A site lined with arginines and lysines poses a mixed chemical problem: a binder must accommodate long, flexible, charged side chains as well as the small nonpolar surfaces between them. Here the site belonged to a bacterial TIGR03668 family PPOX class F420-dependent oxidoreductase, and a 73-residue minibinder was varied against it. All structures were computed, and every statement about binding rested on a prediction for the interface, not on a measurement.

Target sequence: METAEARRRVAAARVGHLATVTPEGRPHLVPCCFALVDDALVSAVDGKPKSTTALRRLANVEAHPAVTLLVDHYDDGDWSALWWVRVDGRARVVRDGPERERGLDALGAKHRQYREVRPPGALIVVEDLTWRSWP

Starting binder: MDEKELKKFLGKTFKRKNPSKSAPADYAKVLAISKDTVKVRLIYESGESESFEVLKDEFKDVEELRKFLAAEN

Backbone model:
């Protein structure tokens, strides 16, 4: 599909799957909430200080900044409606400051839960985005 | 959400009443309205701006969206 359409579908999706690489070189794949901000993608990390998932994702990004987000659509009743979008990029961690607050505003625009309880943890920012899609 | 009322937001700039101290966006402008999303530009005190998509279904009605754009509690 055209990149503009792929971007629209990702912007409208509530959840994607974020692929990262562990410091040991192993794949790591978890669901995430995200938002598009200009030409970047942002995702909030669980703010619980002892969250194993949050610590793992941060360590992965810091060791290996190459990441991928997958958003897809499956309809068992209509396989002609199937699609996926893969967004590759380079991630960095933002722990405080105006950039973090801007990313949280964008996340709140997509997820009322983030407006109700503002995430206190780090923000993952993915830049240098490359778009692939099927069909 | 009432699409007739929402369309009145297109191109409108909202002055933000309680901007975050750490990221004080002074204004929010509605750039586009699509099937599922509203594209919004935040304009900061520095003159910088950035855009993101608002999901229509994450807001109860147009008034709730207006409060979000205007940074009202």
């Amino acid at each position: 599909m055209e990149t503009a359409e792929a971007r629209r579908r990702v912007a409208a999706a509530r959840v994607g799957h974020l692929a990262t690489v562990t410091p040991e070189g192993r794949p790591h794949l978890v669901p995430c909430c995200f938002a598009l901000v200009d030409d970047a993608l942002v995702s909030a990390v669980d703010g619980k200080p002892k969250s194993t998932t949050a610590l793992r994702r941060l360590a992965n990004v810091e060791a290996h900044p190459a990441v991928t987000l997958l958003v897809d659509h499956y309809d068992d009743g209509d396989w002609s409606a199937l699609w996926w979008v893969r967004v590759d990029g380079r991630a960095r961690v933002v722990r405080d400051g105006p950039e973090r607050e801007r990313g949280l505003d964008a996340l709140g625009a997509k997820h009322r839960q983030y407006r109700e309880v503002r995430p206190p943890g780090a923000l993952i920012v993915v830049e240098d985005l490359t778009w692939r899609s099927w069909p | 959400m009432d699409e007739k009322e929402l369309k009145k937001f297109l191109g409108k700039t909202f002055k933000r009443k309680n901007p975050s101290k750490s990221a004080p966006a002074d204004y929010a402008k509605v750039l586009a309205i699509s099937k599922d999303t509203v594209k919004v530009r935040l304009i900061y005190e520095s003159g910088e701006s950035e855009s993101f998509e608002v999901l229509k279904d994450e807001f109860k009605d147009v008034e709730e969206l207006r409060k979000f754009l205007a940074a009202e509690n």

In the starting model, the binder's fourth strand and the following loop lay across the site, with its second helix alongside. Each trial was compared with the parent, meaning the best design up to that point.

Trial 1 changed glutamate 48 to aspartate in the fourth strand, where the glutamate formed a salt bridge with target Arg102. Predicted affinity was essentially unchanged, and the parent was kept. Aspartate made the same bridge, suggesting that the flexible arginine could reach a carboxylate on either length of side chain.

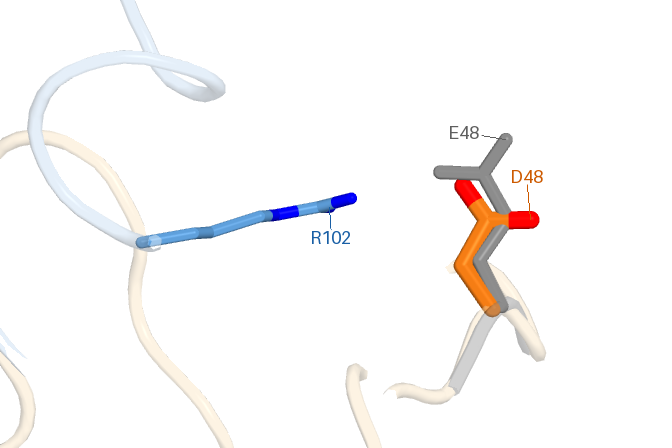
Glutamate 48 to aspartate beside target Arg102, with the old side chain gray, the new one orange and target residues blue. Each close-up shows one of several predicted models, with close polar atoms joined by dashes; the text counts only contacts that most of the models share.

In trial 2, the mutation was phenylalanine 59 to glutamine, at a loop position resting against target Ala109 and Arg115. The variant greatly underperformed in silico and could not be placed reliably on the target. A polar amide may have been a poor substitute for a ring covering an alanine methyl group and part of an arginine.

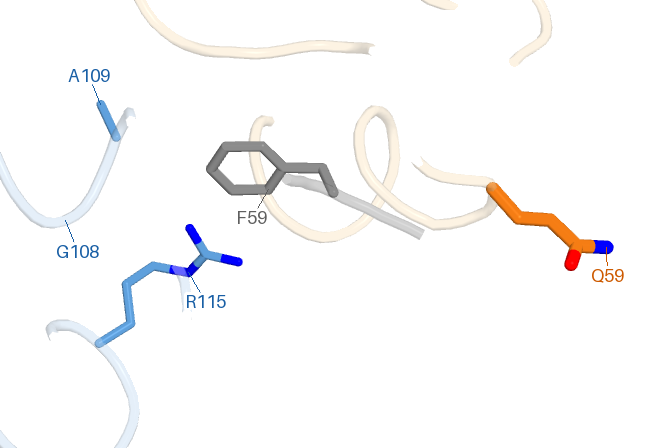
Phenylalanine 59 to glutamine, laid onto the parent's pose, with target Gly108, Ala109 and Arg115.

Trial 3 changed glutamate 58 to aspartate in the same loop. The glutamate formed a salt bridge with target Arg14, touched Lys110 and His111, and made backbone-mediated hydrogen bonds with Arg112 and Arg115. The predicted effect was strongly negative, and no dependable binding geometry emerged. In this parent, the network may have needed the reach of the extra methylene group.

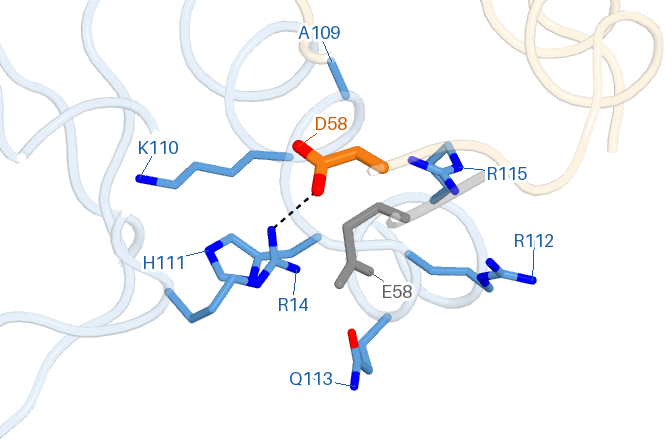
Glutamate 58 to aspartate among target Arg14, Lys110, His111, Arg112 and Arg115.

Trial 4 combined aspartate 36 to serine, aspartate 57 to serine and glutamate 64 to lysine. In the binder's loops, Asp36 grazed target Ala12 and the Asp57 backbone hydrogen-bonded to target Arg112; in its second helix, Glu64 brushed target Arg115. The combination was expected to reduce affinity sharply, and its placement was uncertain. Removing three acids and adding a base plausibly suited this cationic site poorly, although no single mutation could be blamed.

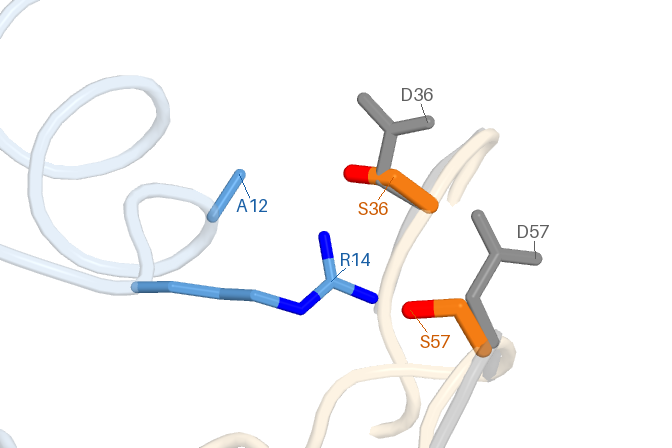
Aspartates 57 and 36 to serine, laid onto the parent's pose, with target Ala12 and Arg14.

Trial 5 changed glutamate 58 to phenylalanine, replacing the loop's partner for target Arg14 and the Arg112 backbone. This variant fell far below the parent in silico, with no reliable pose to inspect. A phenyl ring offers neither charge nor a conventional hydrogen-bond acceptor, which probably made it a poor match for these polar surroundings.

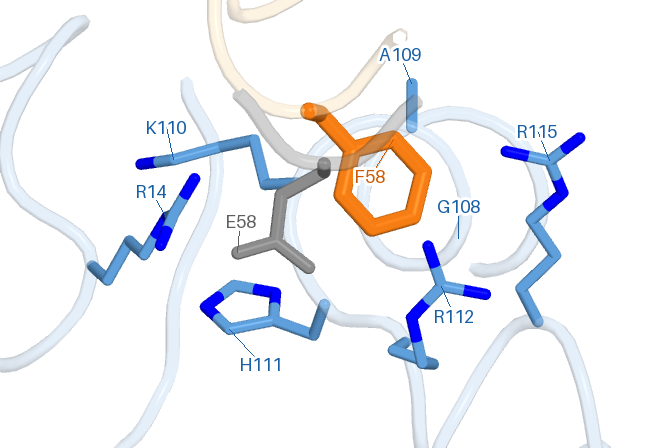
Glutamate 58 to phenylalanine among target Arg14, Lys110, His111, Arg112 and Arg115.

In trial 6, glutamate 53 to tyrosine altered a fourth-strand residue lying against target Ala11. The variant outperformed in silico and became the parent. Tyrosine kept that contact and reached target Leu36, while binder Glu64 gained a salt bridge with target Arg115. Either the wider nonpolar contact or the distant adjustment could have helped in this background.

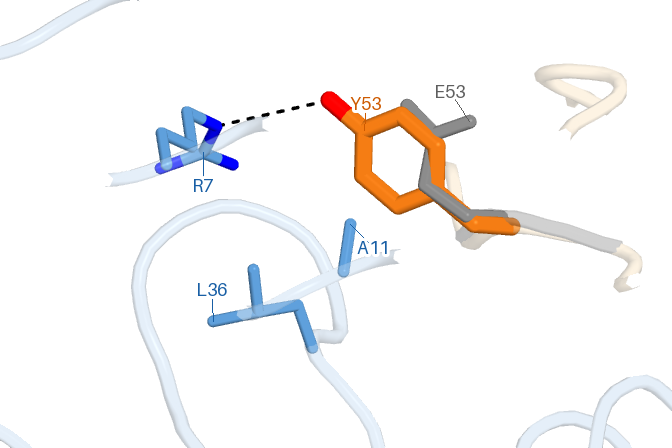
Glutamate 53 to tyrosine near target Arg7, Ala11 and Leu36.

Trial 7 changed glutamate 64 to aspartate, shortening the helix residue now paired with target Arg115. A large loss of affinity was predicted. The aspartate paired instead with target Lys50, and binder Val54 lost contact with target Ala109. The switch of partner suggested that the binder had shifted to a less favorable position.

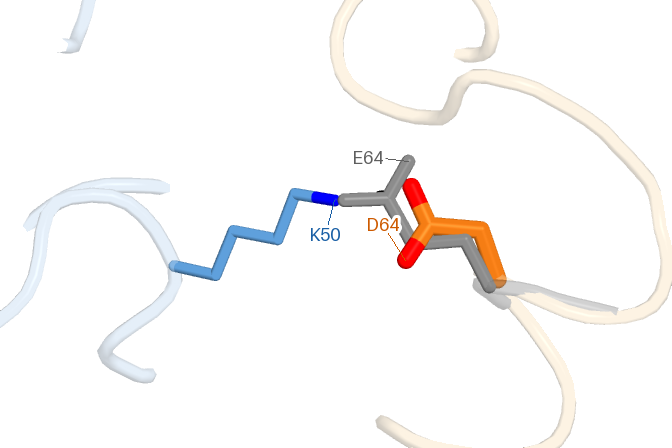
Glutamate 64 to aspartate near target Lys50, with the parent laid onto the new pose.

Trial 8 introduced aspartate 36 to serine alone, at the loop position that only skimmed target Ala12. The predicted effect was strongly negative. Serine skimmed Ala12 in the same way, so the contacts did not explain the result. Loss of negative charge near a basic surface was one possibility, and this mutation may also have contributed to the outcome of trial 4.

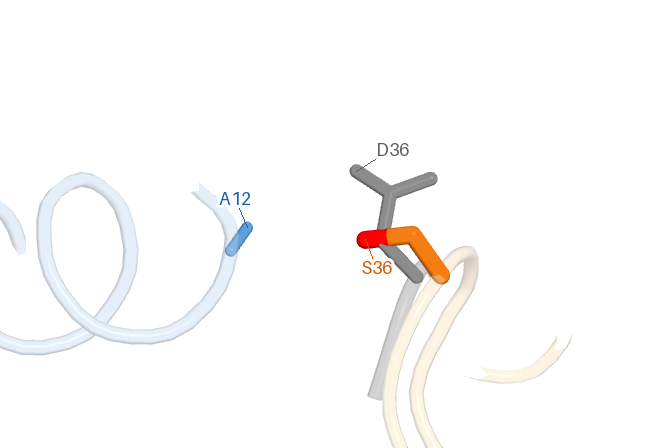
Aspartate 36 to serine beside target Ala12.

Trial 9 changed alanine 23 to valine in a loop that made only glancing contact with target Glu101, Asp105 and Arg118. The mutation was expected to enhance affinity greatly and was carried forward with Tyr53. Valine settled against target Glu101 and Arg102, binder Tyr44 gained a hydrogen bond to that arginine, and binder Glu50 lost contact with target Val37. The larger, branched side chain probably filled space that alanine had left open.

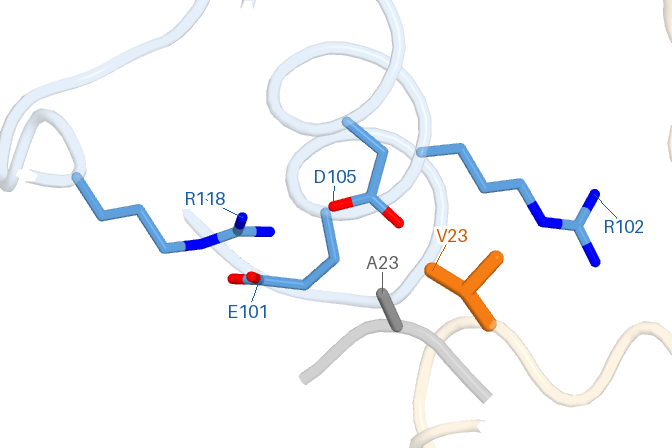
Alanine 23 to valine near target Glu101, Arg102, Asp105 and Arg118.

Trial 10 combined serine 34 to glutamate, glutamate 50 to phenylalanine and phenylalanine 52 to valine. The loop serine had no persistent partner; on the fourth strand, Glu50 formed a salt bridge with target Arg102, and Phe52 covered target Ala106 and Ala109. The predicted effect was positive, and all three mutations entered the parent.

Glu34 now lay against target Arg8, Phe50 against target Val37 and Arg102, and Val52 against both alanines. A binder loop also rearranged: Lys21 and Ser22 gained backbone hydrogen bonds to target Arg118, while Val23 left target Glu101 and Arg102. Redistributing nonpolar bulk along the strand may have improved the fit, but the individual contributions were not separated.

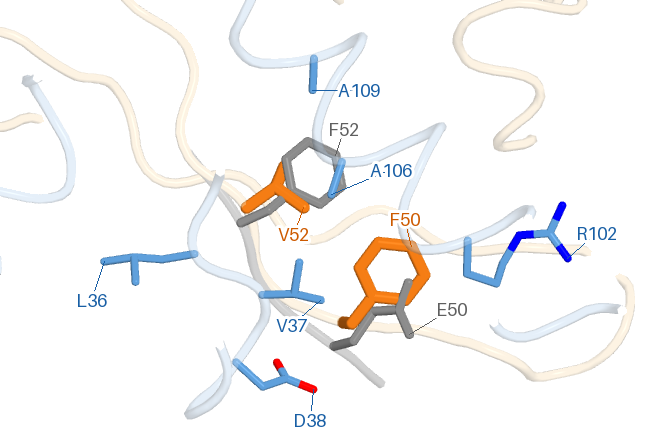
Glutamate 50 to phenylalanine and phenylalanine 52 to valine, with target Val37, Arg102, Ala106 and Ala109.

In trial 11, tyrosine 53 to isoleucine replaced the ring touching target Ala11 and Leu36. The variant roughly matched the parent in silico and was not adopted. Isoleucine kept only the Ala11 packing but gained a main-chain hydrogen bond with target Lys110, while binder Asp36 drew away from target Ala12. Contact with target Leu36 appeared dispensable in this parent.

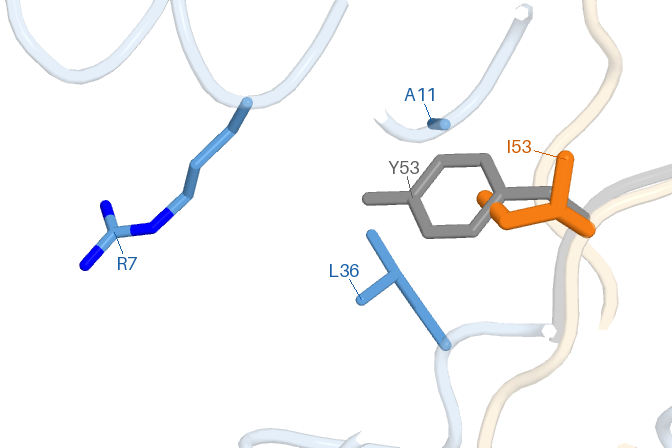
Tyrosine 53 to isoleucine near target Arg7, Ala11 and Leu36.

Trial 12 repeated glutamate 58 to aspartate, now in a parent whose glutamate formed salt bridges with target Arg14 and Arg115 and contacted His111 and Arg112. Little change in affinity was predicted, and glutamate stayed. Aspartate held the Arg14 bridge and a backbone hydrogen bond to Arg112, although binder Asp57 lost its own bridge to Arg14. The contrast with trial 3 suggested that the intervening mutations had made the interface less dependent on side-chain length here.

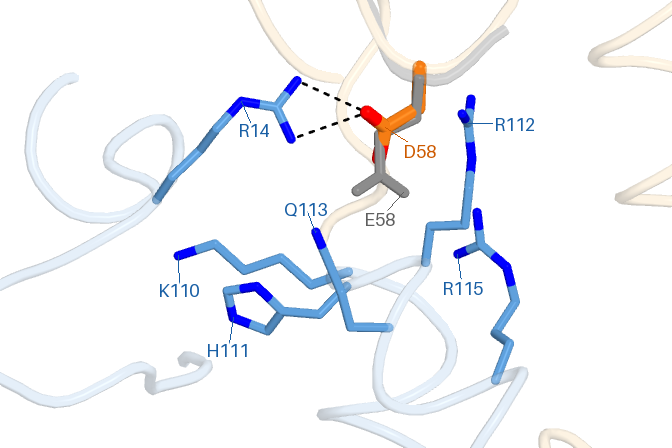
Glutamate 58 to aspartate with target Arg14, His111, Arg112 and Arg115.

Trial 13 changed phenylalanine 68 to glutamine in the second helix, where the ring leaned on target Arg115. The variant underperformed by a wide margin in silico. Glutamine found no lasting partner, and despite some new contacts elsewhere, binder Lys21, Val52 and Leu55 lost interactions with target Arg118, Ala109 and Lys110, respectively. The ring may therefore have helped to seat the binder as a whole.

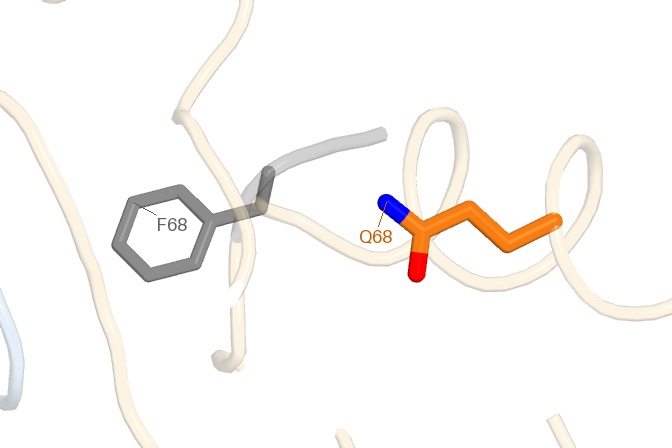
Phenylalanine 68 to glutamine, with the parent laid onto the new pose and no target residue near enough to draw.

Trial 14 changed serine 49 to asparagine, at a fourth-strand position in marginal contact with target Asp38. The predicted effect was neutral, leaving the parent in place. Asparagine engaged Asp38 no more than serine had, consistent with a position that contributed little to the interface.

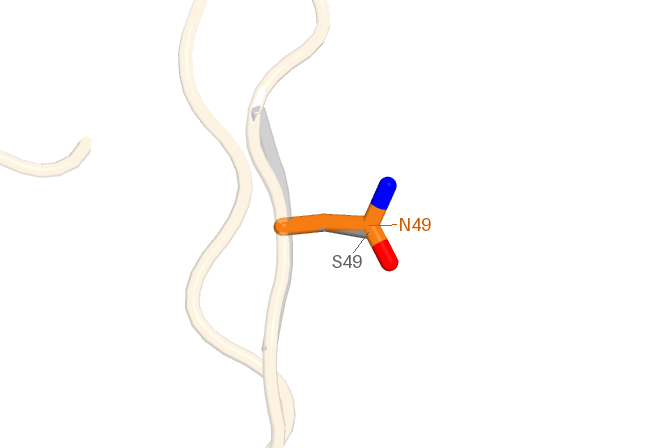
Serine 49 to asparagine, with no target residue near enough to draw.

In trial 15, tyrosine 53 to aspartate put an acid where the ring met target Ala11 and Leu36. Predicted affinity hardly moved, and tyrosine stayed. Aspartate touched only Ala11, and target Ala109 exchanged its contacts with binder Val52 and Val54 for one with Phe68. Such repacking may have offset the loss of the ring.

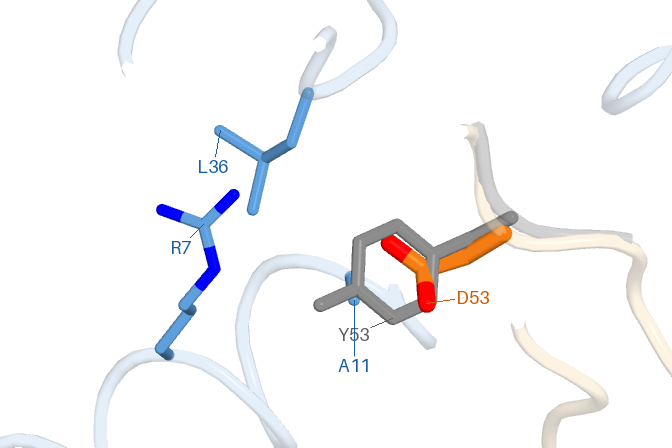
Tyrosine 53 to aspartate near target Arg7, Ala11 and Leu36.

Trial 16 changed phenylalanine 50 to leucine, at the strand position covering target Val37 and Arg102. Affinity was expected to stay about level, and phenylalanine was retained. Leucine covered the same pair, though binder Ser51 lost a hydrogen bond to target Asp38. Nonpolar bulk seemed sufficient here without an aromatic ring.

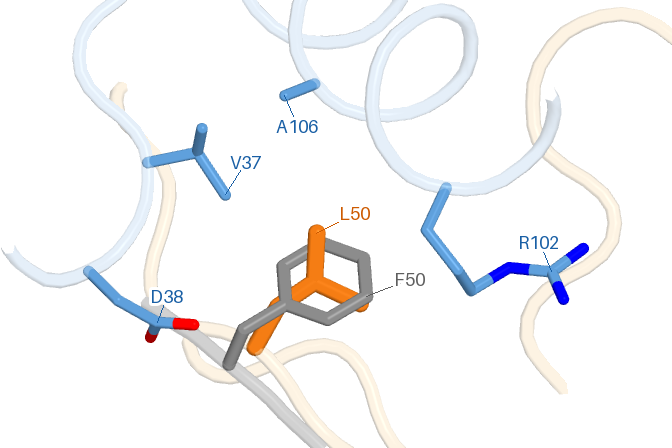
Phenylalanine 50 to leucine near target Val37, Asp38, Arg102 and Ala106.

Trial 17 combined aspartate 36 to glutamine, serine 51 to phenylalanine and valine 52 to methionine. The loop aspartate rested on target Ala12; on the fourth strand, Ser51 hydrogen-bonded to target Asp38, and Val52 met target Ala106 and Ala109. The variant greatly underperformed in silico. Each new residue kept the same neighbors, but Phe51 lacked serine's side-chain hydrogen bond, and binder Ser22, Val23 and Tyr44 lost packing despite new contacts elsewhere. Added bulk, the missing hydroxyl or the lost charge could each have contributed.

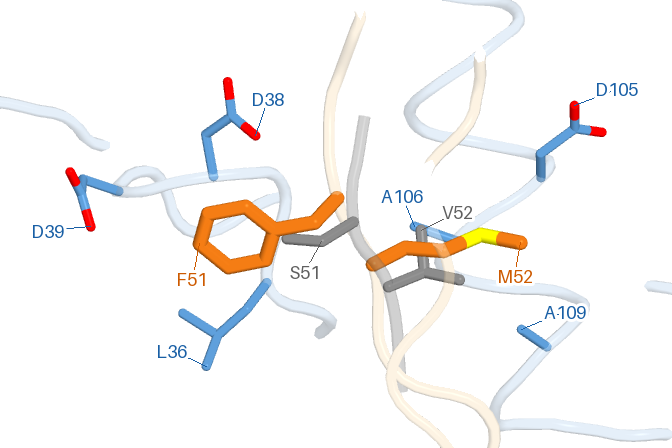
Serine 51 to phenylalanine and valine 52 to methionine, with target Asp38, Ala106 and Ala109.

Trial 18 changed tyrosine 53 to asparagine, again beside target Ala11 and Leu36. The predicted effect was negligible, and the parent stood. Asparagine kept only the Ala11 contact, while binder Arg41 gained a salt bridge with target Asp38, which may have compensated.

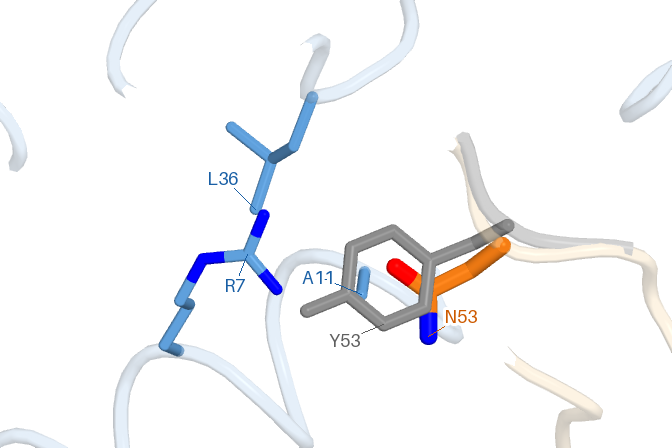
Tyrosine 53 to asparagine near target Arg7, Ala11 and Leu36.

In trial 19, tyrosine 53 to glutamate restored the starting residue in place of the ring on target Ala11 and Leu36. The variant performed about as well as the parent in silico and was not adopted. Glutamate touched Ala11 and formed a salt bridge with target Arg7, though binder Lys39 also approached that like charge. The advantage of tyrosine in trial 6 thus seemed to depend on the earlier background.

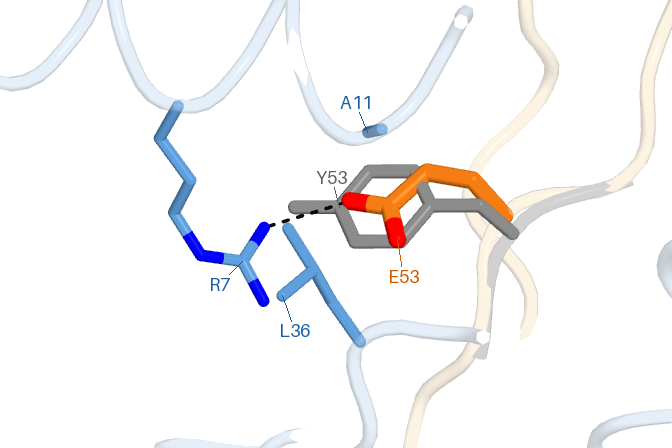
Tyrosine 53 to glutamate near target Arg7, Ala11 and Leu36.

The best design overall came from trial 10 and carried Val23, Glu34, Phe50, Val52 and Tyr53. It far outperformed the starting binder in silico, and its interface was predicted with confidence.

Final binder: MDEKELKKFLGKTFKRKNPSKSVPADYAKVLAIEKDTVKVRLIYESGESFSVYVLKDEFKDVEELRKFLAAEN

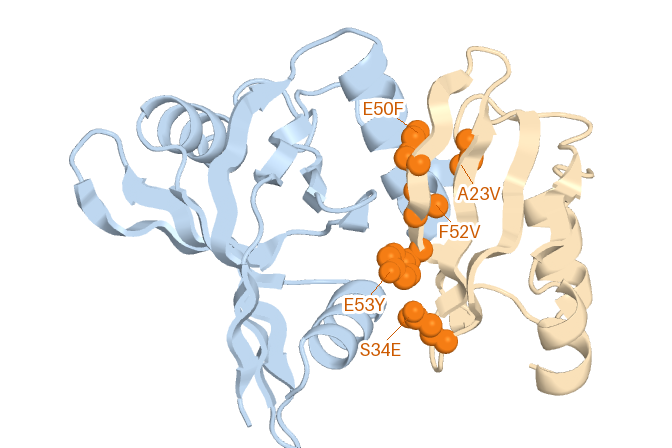
The final complex, with the target pale blue, the binder pale orange and side chains that differ from the start as orange spheres.

The predictions favored a binder that met this basic site with acids and covered its nonpolar patches. Along the fourth strand, that meant an acid at 48 for target Arg102, phenylalanine or leucine at 50 for target Val37, serine at 51 for target Asp38 and valine at 52 over the alanines, though the last two were never tested alone. Valine was preferred to alanine at 23, and an acid at 58 suited target Arg14, with glutamate the safer length. Position 49 accepted asparagine, and position 53 ultimately tolerated varied chemistry. The changes to avoid, according to the predictions, were replacing binder Phe59 or Phe68 with a polar amide beside target Arg115, shortening binder Glu64, and removing the charge of binder Asp36 or Glu58.